The target is ATP synthase subunit epsilon from Actinobaculum, or possibly one domain of it: MIHVDIVSQAGRMWEGTAESVVVTTETGETGILKNHQPLLALLVAGQVRVTDLDGTKHVFDCGEGFVTVDDNQVIIAVDAAHEVASSAA

The starting design is a 78-residue minibinder: NKEEFSPSELIKFLIDLVKEIKKYNKKLSYSDILEKIREKLKDKLSKKKASEFLKQIQSDPVLAKLFQQIEKFIIKNQ

Modelled complex:
């Protein structure tokens, strides 16, 4: 499992333990699961999708920022983020 | 005088800092990081105030961990 923090200019948007998180980097969508190698990558505007331990999905529309990964700790810092309903689109 | 940064300014500076690190892809020491922060705030920031800005980041556990991970990346590029 991984620990995920999503922070924005408005504060901490989400915190929790997850099975996975998907982010949008400059090279495309990247999935992060436990034991992911250390990562520091820029994020483009796009979605951050968290699958928590219950299998519940938390989806955020985010602006630009970056993600860090180390020791199963994932921190996503973006200029803006807001949680959206799991959109049917 | 305005020595403190708002939480939104802290996040924005960290985003800009990572953009600079990735742009150069190497060779950022701790003092280079402070210089980049200072450059982004060039109106009011000395090197001493940049260190205080970093202390403010370290007072928040999430931001401290985030900055630690950025530092690890810089060390690996040496």
């Amino acid at each position: 499992m991984i620990h995920v923090d999503i922070v924005s200019q408005a504060g901490r948007m989400w915190e929790g333990t997850a099975e996975s998180v998907v982010v949008t980097t400059e090279t495309g969508e990247t999935g992060i699961l436990k034991n992911h190698q250390p990562l520091l990558a820029l994020l483009v505007a796009g979605q951050v999708r968290v699958t928590d331990l219950d299998g519940t999905k938390h989806v955020f529309d985010c602006g630009e920022g970056f993600v860090t990964v180390d020791d199963n700790q994932v921190i996503i810092a973006v200029d803006a983020a807001h949680e959206v309903a799991s959109s049917a689109a | 005088n305005k020595e403190e940064f708002s939480p939104s300014e802290l996040i924005k500076f960290l985003i800009d800092l990572v953009k600079e690190i990735k742009k150069y892809n190497k060779k950022l020491s701790y003092s280079d990081i402070l210089e980049k922060i200072r450059e982004k705030l060039k109106d009011k920031l000395s090197k001493k105030k940049a260190s205080e800005f970093l202390k403010q980041i370290q007072s928040d556990p999430v931001l401290a961990k985030l900055f630690q991970q950025i530092e690890k990346f810089i060390i690996k590029n040496q």

The site is a face of the target's strands, with hydrophobic L40, L42, F66 and I75 bordered by polar Q9 and Q73 and acidic D5, E64 and D70. The binder lays helices 1 and 4 across it. All structures and binding changes here are computer predictions, with nothing measured. Every swap is in the binder.

## Mutant 1

Swapping P to K at position 7, K to V at 19 and L to I at 66 scores above the starting design. The contacts give no clear reason. Binder V19 gives up a salt bridge to target E64, I66 keeps target F66 and I75 but loses T68, and position 7 still only grazes target Q9. A new salt bridge from binder K65 to target D5 may compensate. This becomes the working design.

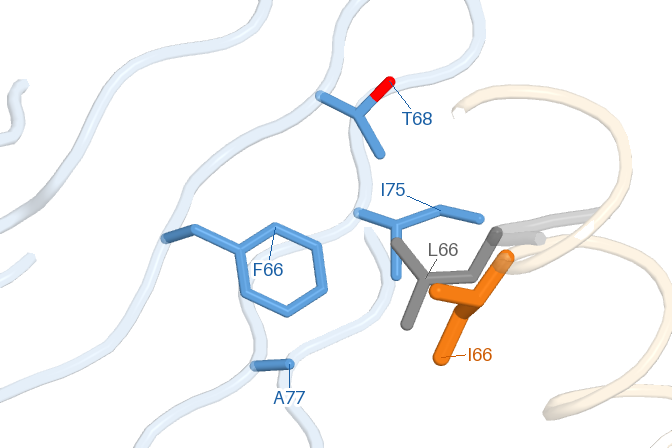
L to I at 66 near target F66, T68 and I75, with the old side chain gray, the new one orange and target residues blue. Only one of the repeated predictions is pictured each time, with dashes for its possible hydrogen bonds; the text counts only contacts that most of the models share.

## Mutant 2

With L to I at position 14, K to F at 22 and K to H at 72, the mutant scores below the working design. Binder I14 loses target F66, as does neighboring I15. Binder F22 lies against target L40 and L42 but cannot make lysine's backbone hydrogen bond, and H72 trades a salt bridge with target D70 for a hydrogen bond. Any of these losses could matter.

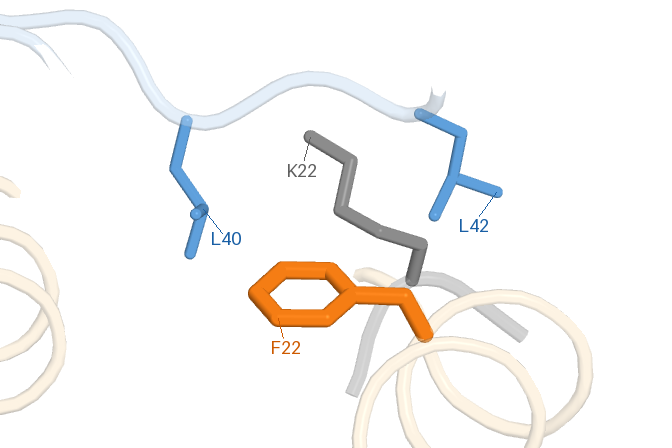
K to F at 22, beside target L40 and L42.

## Mutant 3

K to R at positions 22 and 72, plus F to L at 73, also scores lower. Binder R72 keeps the salt bridge to target D70, while L73 loses target L39 but reaches P38, T68 and D70. The likelier cost is binder R22, which only brushes target L40, where lysine bonded to that backbone and leaned on L42.

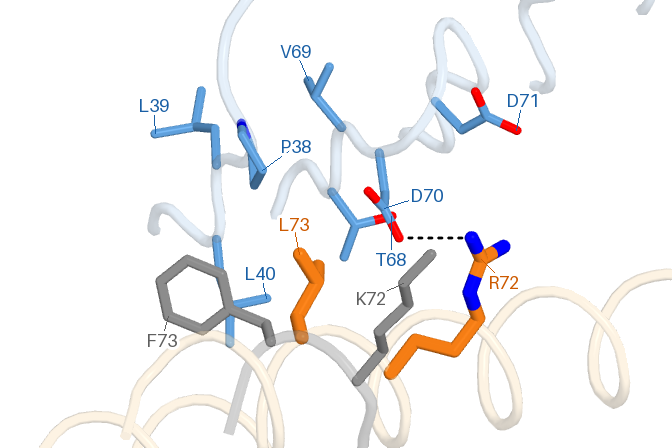
F to L at 73 and K to R at 72, near target P38, L40 and D70.

## Mutant 4

K to L at position 22, I to A at 66 and K to R at 72 together score above the working design. Binder L22 forfeits the hydrogen bond but covers target L40, A41 and L42, a nonpolar patch that plausibly suits leucine. Binder A66 still reaches target F66 and I75 despite its size, and R72 holds the salt bridge. All three carry forward.

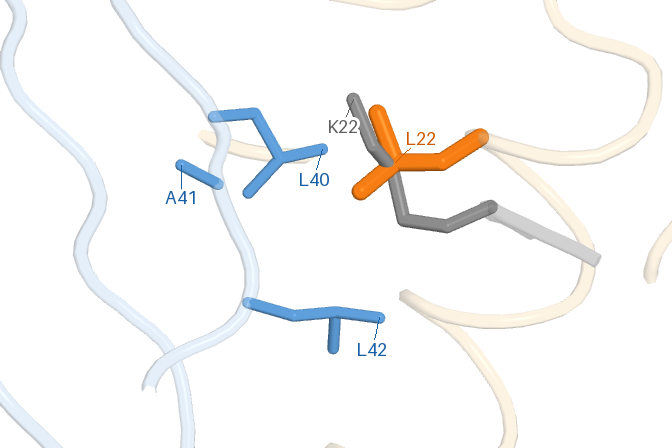
K to L at 22, by target L40, A41 and L42.

## Mutant 5

Swapping I to V at position 11, K to R at 65 and 76, and F to M at 73 leaves the score about level. The shorter binder V11 loses target V7 and A77 but finds Q9, and R65 touches target Q73 without the earlier hydrogen bond. Binder M73 and R76 both settle against target P38. Gains and losses may cancel, and nothing is kept.

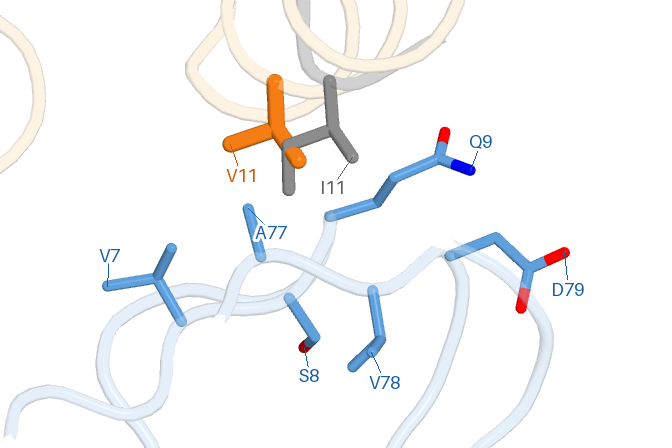
I to V at 11, near target V7, S8, Q9 and A77.

## Mutant 6

I to K at position 15, K to Q at 65 and Q to H at 69 score on a par with the working design. Binder K15 adds a salt bridge to target E64, and Q65 preserves the hydrogen bond to target Q73. Binder H69 still bonds to target T68 but lacks glutamine's backbone bonds, perhaps offsetting the new charge pair. The working design stays.

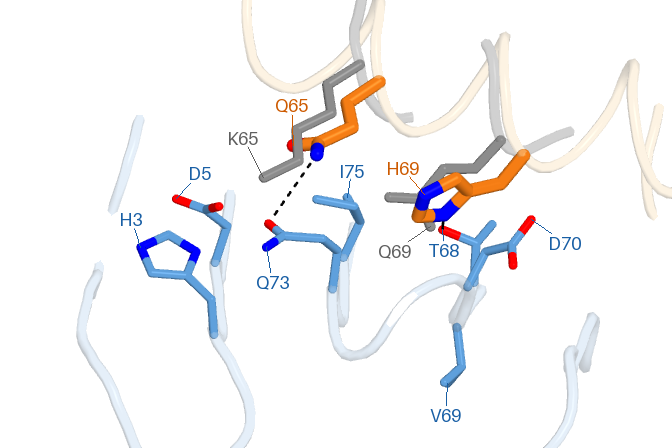
Q to H at 69 and K to Q at 65, near target T68, Q73 and I75.

## Mutant 7

The combination of V to T at position 18, K to R at 65 and A to G at 66 scores below the working design. Binder T18 keeps valine's partners, target L40, L42 and F66, but brings a hydroxyl into that greasy patch. Binder G66 loses target F66, and glycine tends to destabilize helices. Both look likelier causes than binder R65, which appeared in the level mutant 5.

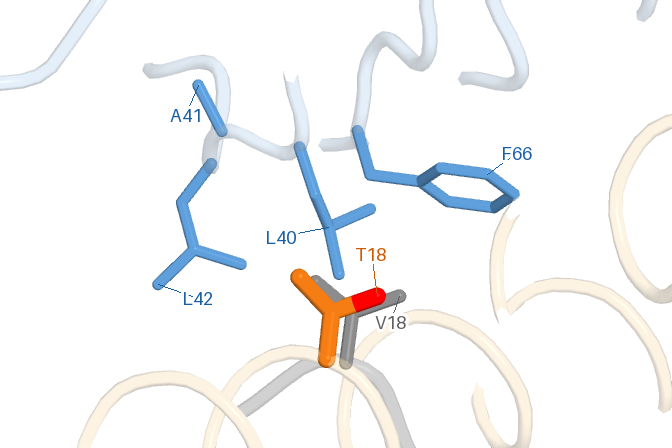
V to T at 18, among target L40, L42 and F66.

## Mutant 8

L to F at position 14, V to Y at 18, K to F at 65 and Q to D at 69 score far below the working design. The model cannot place this binder reliably, so there are no new contacts to read. Larger rings at 14 and 18 might crowd target F66, and aspartate at 69 could repel target D70.

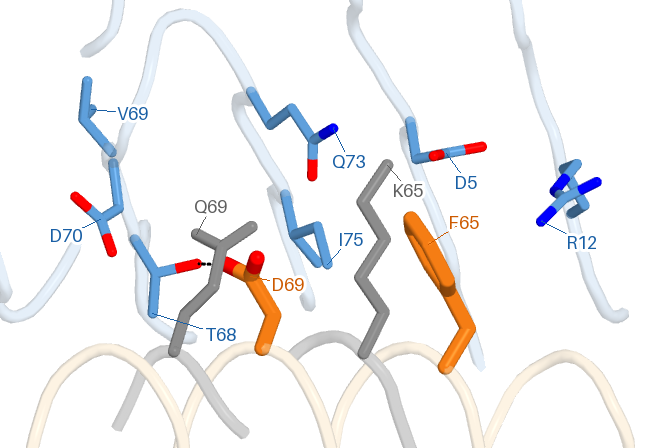
Q to D at 69 and K to F at 65, near target T68, D70 and I75.

## Mutant 9

With K to H at position 7, V to I at 19, I to V at 70 and F to M at 73, the score falls below the working design's. Binder H7 gains a hydrogen bond to the backbone of target S8, and I19 stays on target L42. However, binder V70 loses target F66, M73 loses target L39, and V18 slips off target L42. Thinner hydrophobic coverage probably outweighs the extra bond.

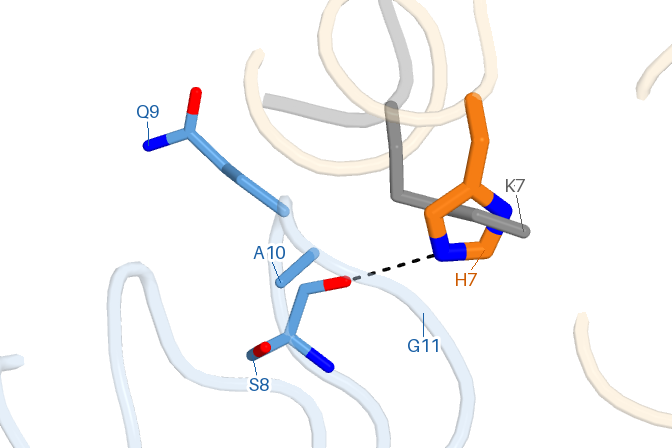
K to H at 7, beside target S8, Q9 and G11.

## Mutant 10

Swapping I to L at position 15, L to A at 63 and Q to N at 69 scores far lower. No trustworthy binding geometry emerges, so the cause is open. Asparagine may be too short for binder Q69's hydrogen bonds to target T68 and Q73. Binder L63 hardly meets the target, but could support the binder's own fold.

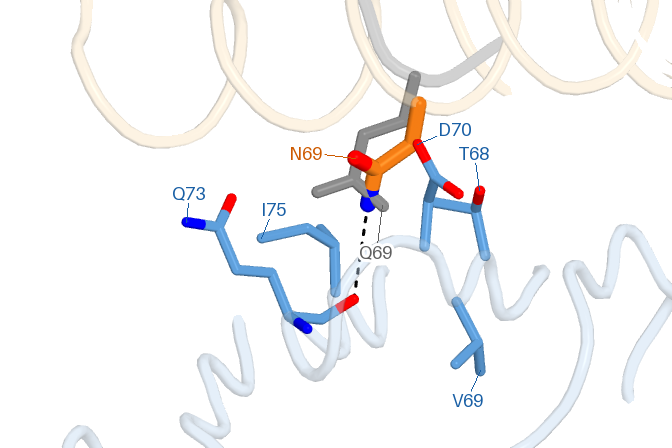
Q to N at 69, near target T68, D70 and Q73.

## Mutant 11

I to H at position 11, V to T at 62, R to K at 72 and F to W at 73 land far below the working design. Binder H11 gains a hydrogen bond to target V78's backbone, T62 gains one to target R12, and K72 keeps the salt bridge, while W73 loses target L39. These contacts hardly explain so large a drop, though burying polar groups near target V7 may be costly.

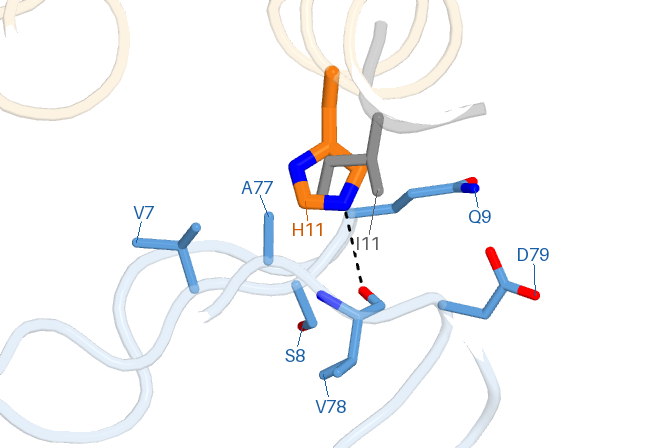
I to H at 11, near target V7, A77 and V78.

## Mutant 12

V to K at position 19, K to E at 42, A to S at 64 and Q to H at 69 make little difference to the score. Binder K19 restores the salt bridge to target E64, while H69 again gives up backbone bonds. Binder positions 42 and 64 have no lasting target contact before or after. As in mutant 6, pairing with target E64 comes with no net gain, and the swaps are dropped.

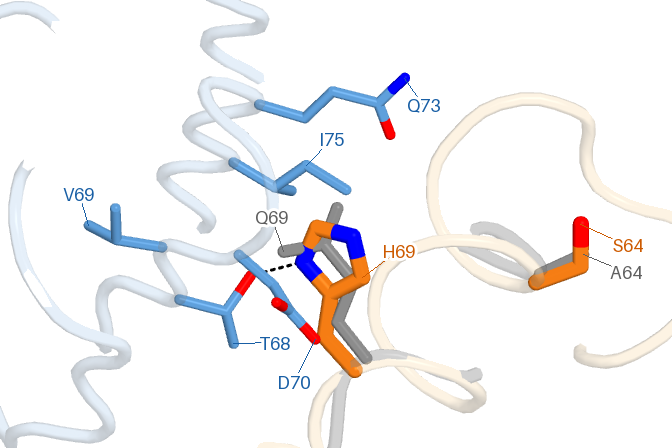
Q to H at 69 and A to S at 64, with target T68, D70 and Q73.

## Mutant 13

K to S at position 7, A to G at 66 and I to L at 70 score far below the working design. The predicted placement is too uncertain to give contacts. Binder A66 and I70 both touched target F66, so changing them together may undermine the center of the interface, especially with glycine in the helix.

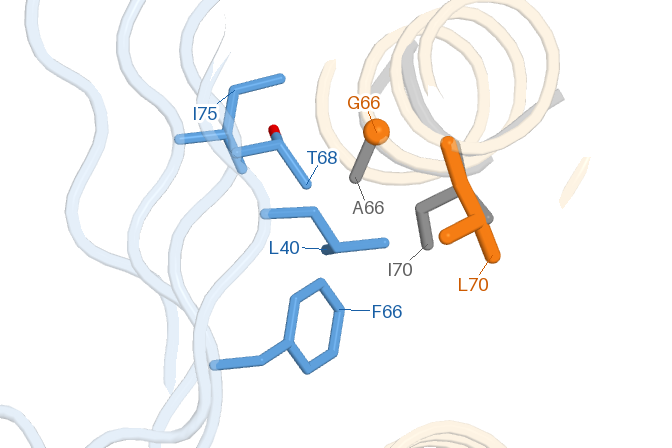
A to G at 66 and I to L at 70, near target L40, F66 and I75.

## Mutant 14

Swapping K to Q at positions 7 and 65 and Q to V at 69 scores roughly even with the working design. Binder Q65 and V69 make none of their predecessors' hydrogen bonds to target Q73 and T68, while binder Q7 and S8 gain bonds to target S8 and Q9, respectively. The polar contacts of 65 and 69 therefore seem replaceable. The working design is unchanged.

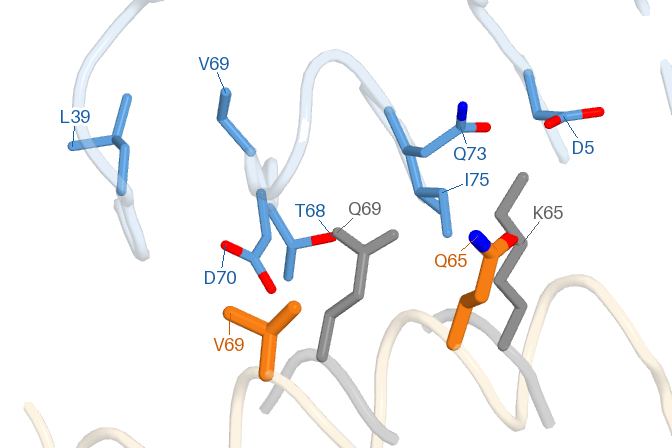
Q to V at 69 and K to Q at 65, near target T68, Q73 and I75.

## Mutant 15

L to M at position 14, V to K at 19, K to R at 49 and A to I at 50 score above the working design. Binder M14 keeps target F66, and K19 rests on target L42, this time without a salt bridge. Positions 49 and 50, in helix 3, stay clear of the target. The contacts do not explain the gain, though flexible methionine might fit better, or I50 might firm up the fold. All four carry forward.

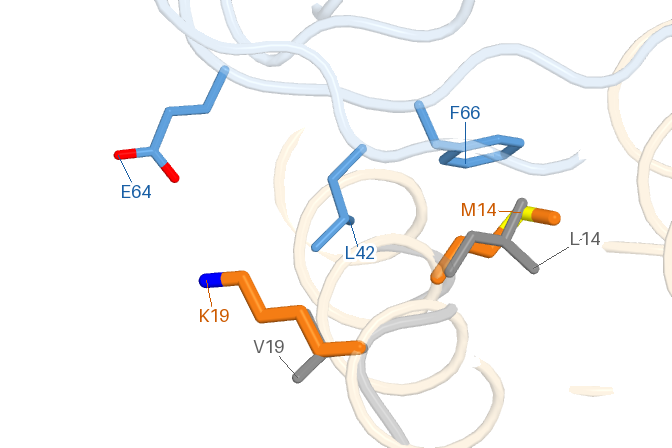
V to K at 19 and L to M at 14, near target L42, E64 and F66.

## Mutant 16

I to Q at position 11, K to Y at 12 and L to F at 63 score far below the new working design. Binder Q11 bonds to the backbone of target V7 and V78 but loses isoleucine's contact with A77. Binder Y12 leaves target D79, F63 only skims target V7, and A66 loses target F66. As in mutant 11, new hydrogen bonds at 11 may not repay lost hydrophobic character.

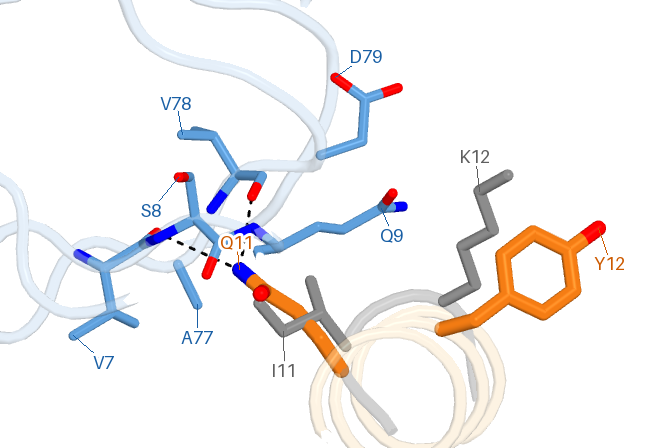
I to Q at 11 and K to Y at 12, near target V7, V78 and D79.

## What this target wants

The best design is mutant 15, which combines the swaps of mutants 1, 4 and 15 and scores far above the start, with a confidently predicted interface: NKEEFSKSELIKFMIDLVKEILKYNKKLSYSDILEKIREKLKDKLSKKRISEFLKQIQSDPVLAKAFQQIERFIIKNQ

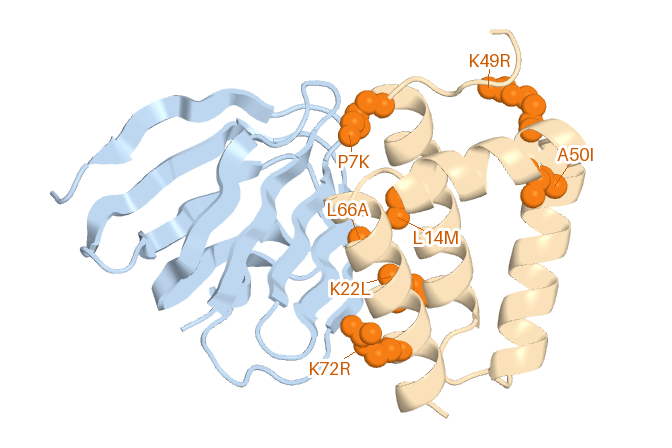
The final complex, with the target pale blue, the binder pale orange and side chains that differ from the start as orange spheres.

Swaps always came in groups, so preferences at single positions are inferences. The predictions favor nonpolar coverage of target L40, L42 and F66 by binder M14, V18, L22, A66, I70 and F73, with alanine large enough at 66. Binder 11 appears to prefer isoleucine or valine beside target S8.

Around that patch, they favor a positive side chain at binder 72 for target D70, which binder K76 also pairs with in the final design. Binder K65 and Q69 hydrogen-bond to target Q73 and T68 but tolerate some replacements, and a salt bridge to target E64 looks optional.

The swaps to avoid, seen only in lower-scoring mutants, include glycine at binder 66, polar residues at 11 or 18, phenylalanine or arginine at 22, aspartate or asparagine at 69, and valine or leucine at 70.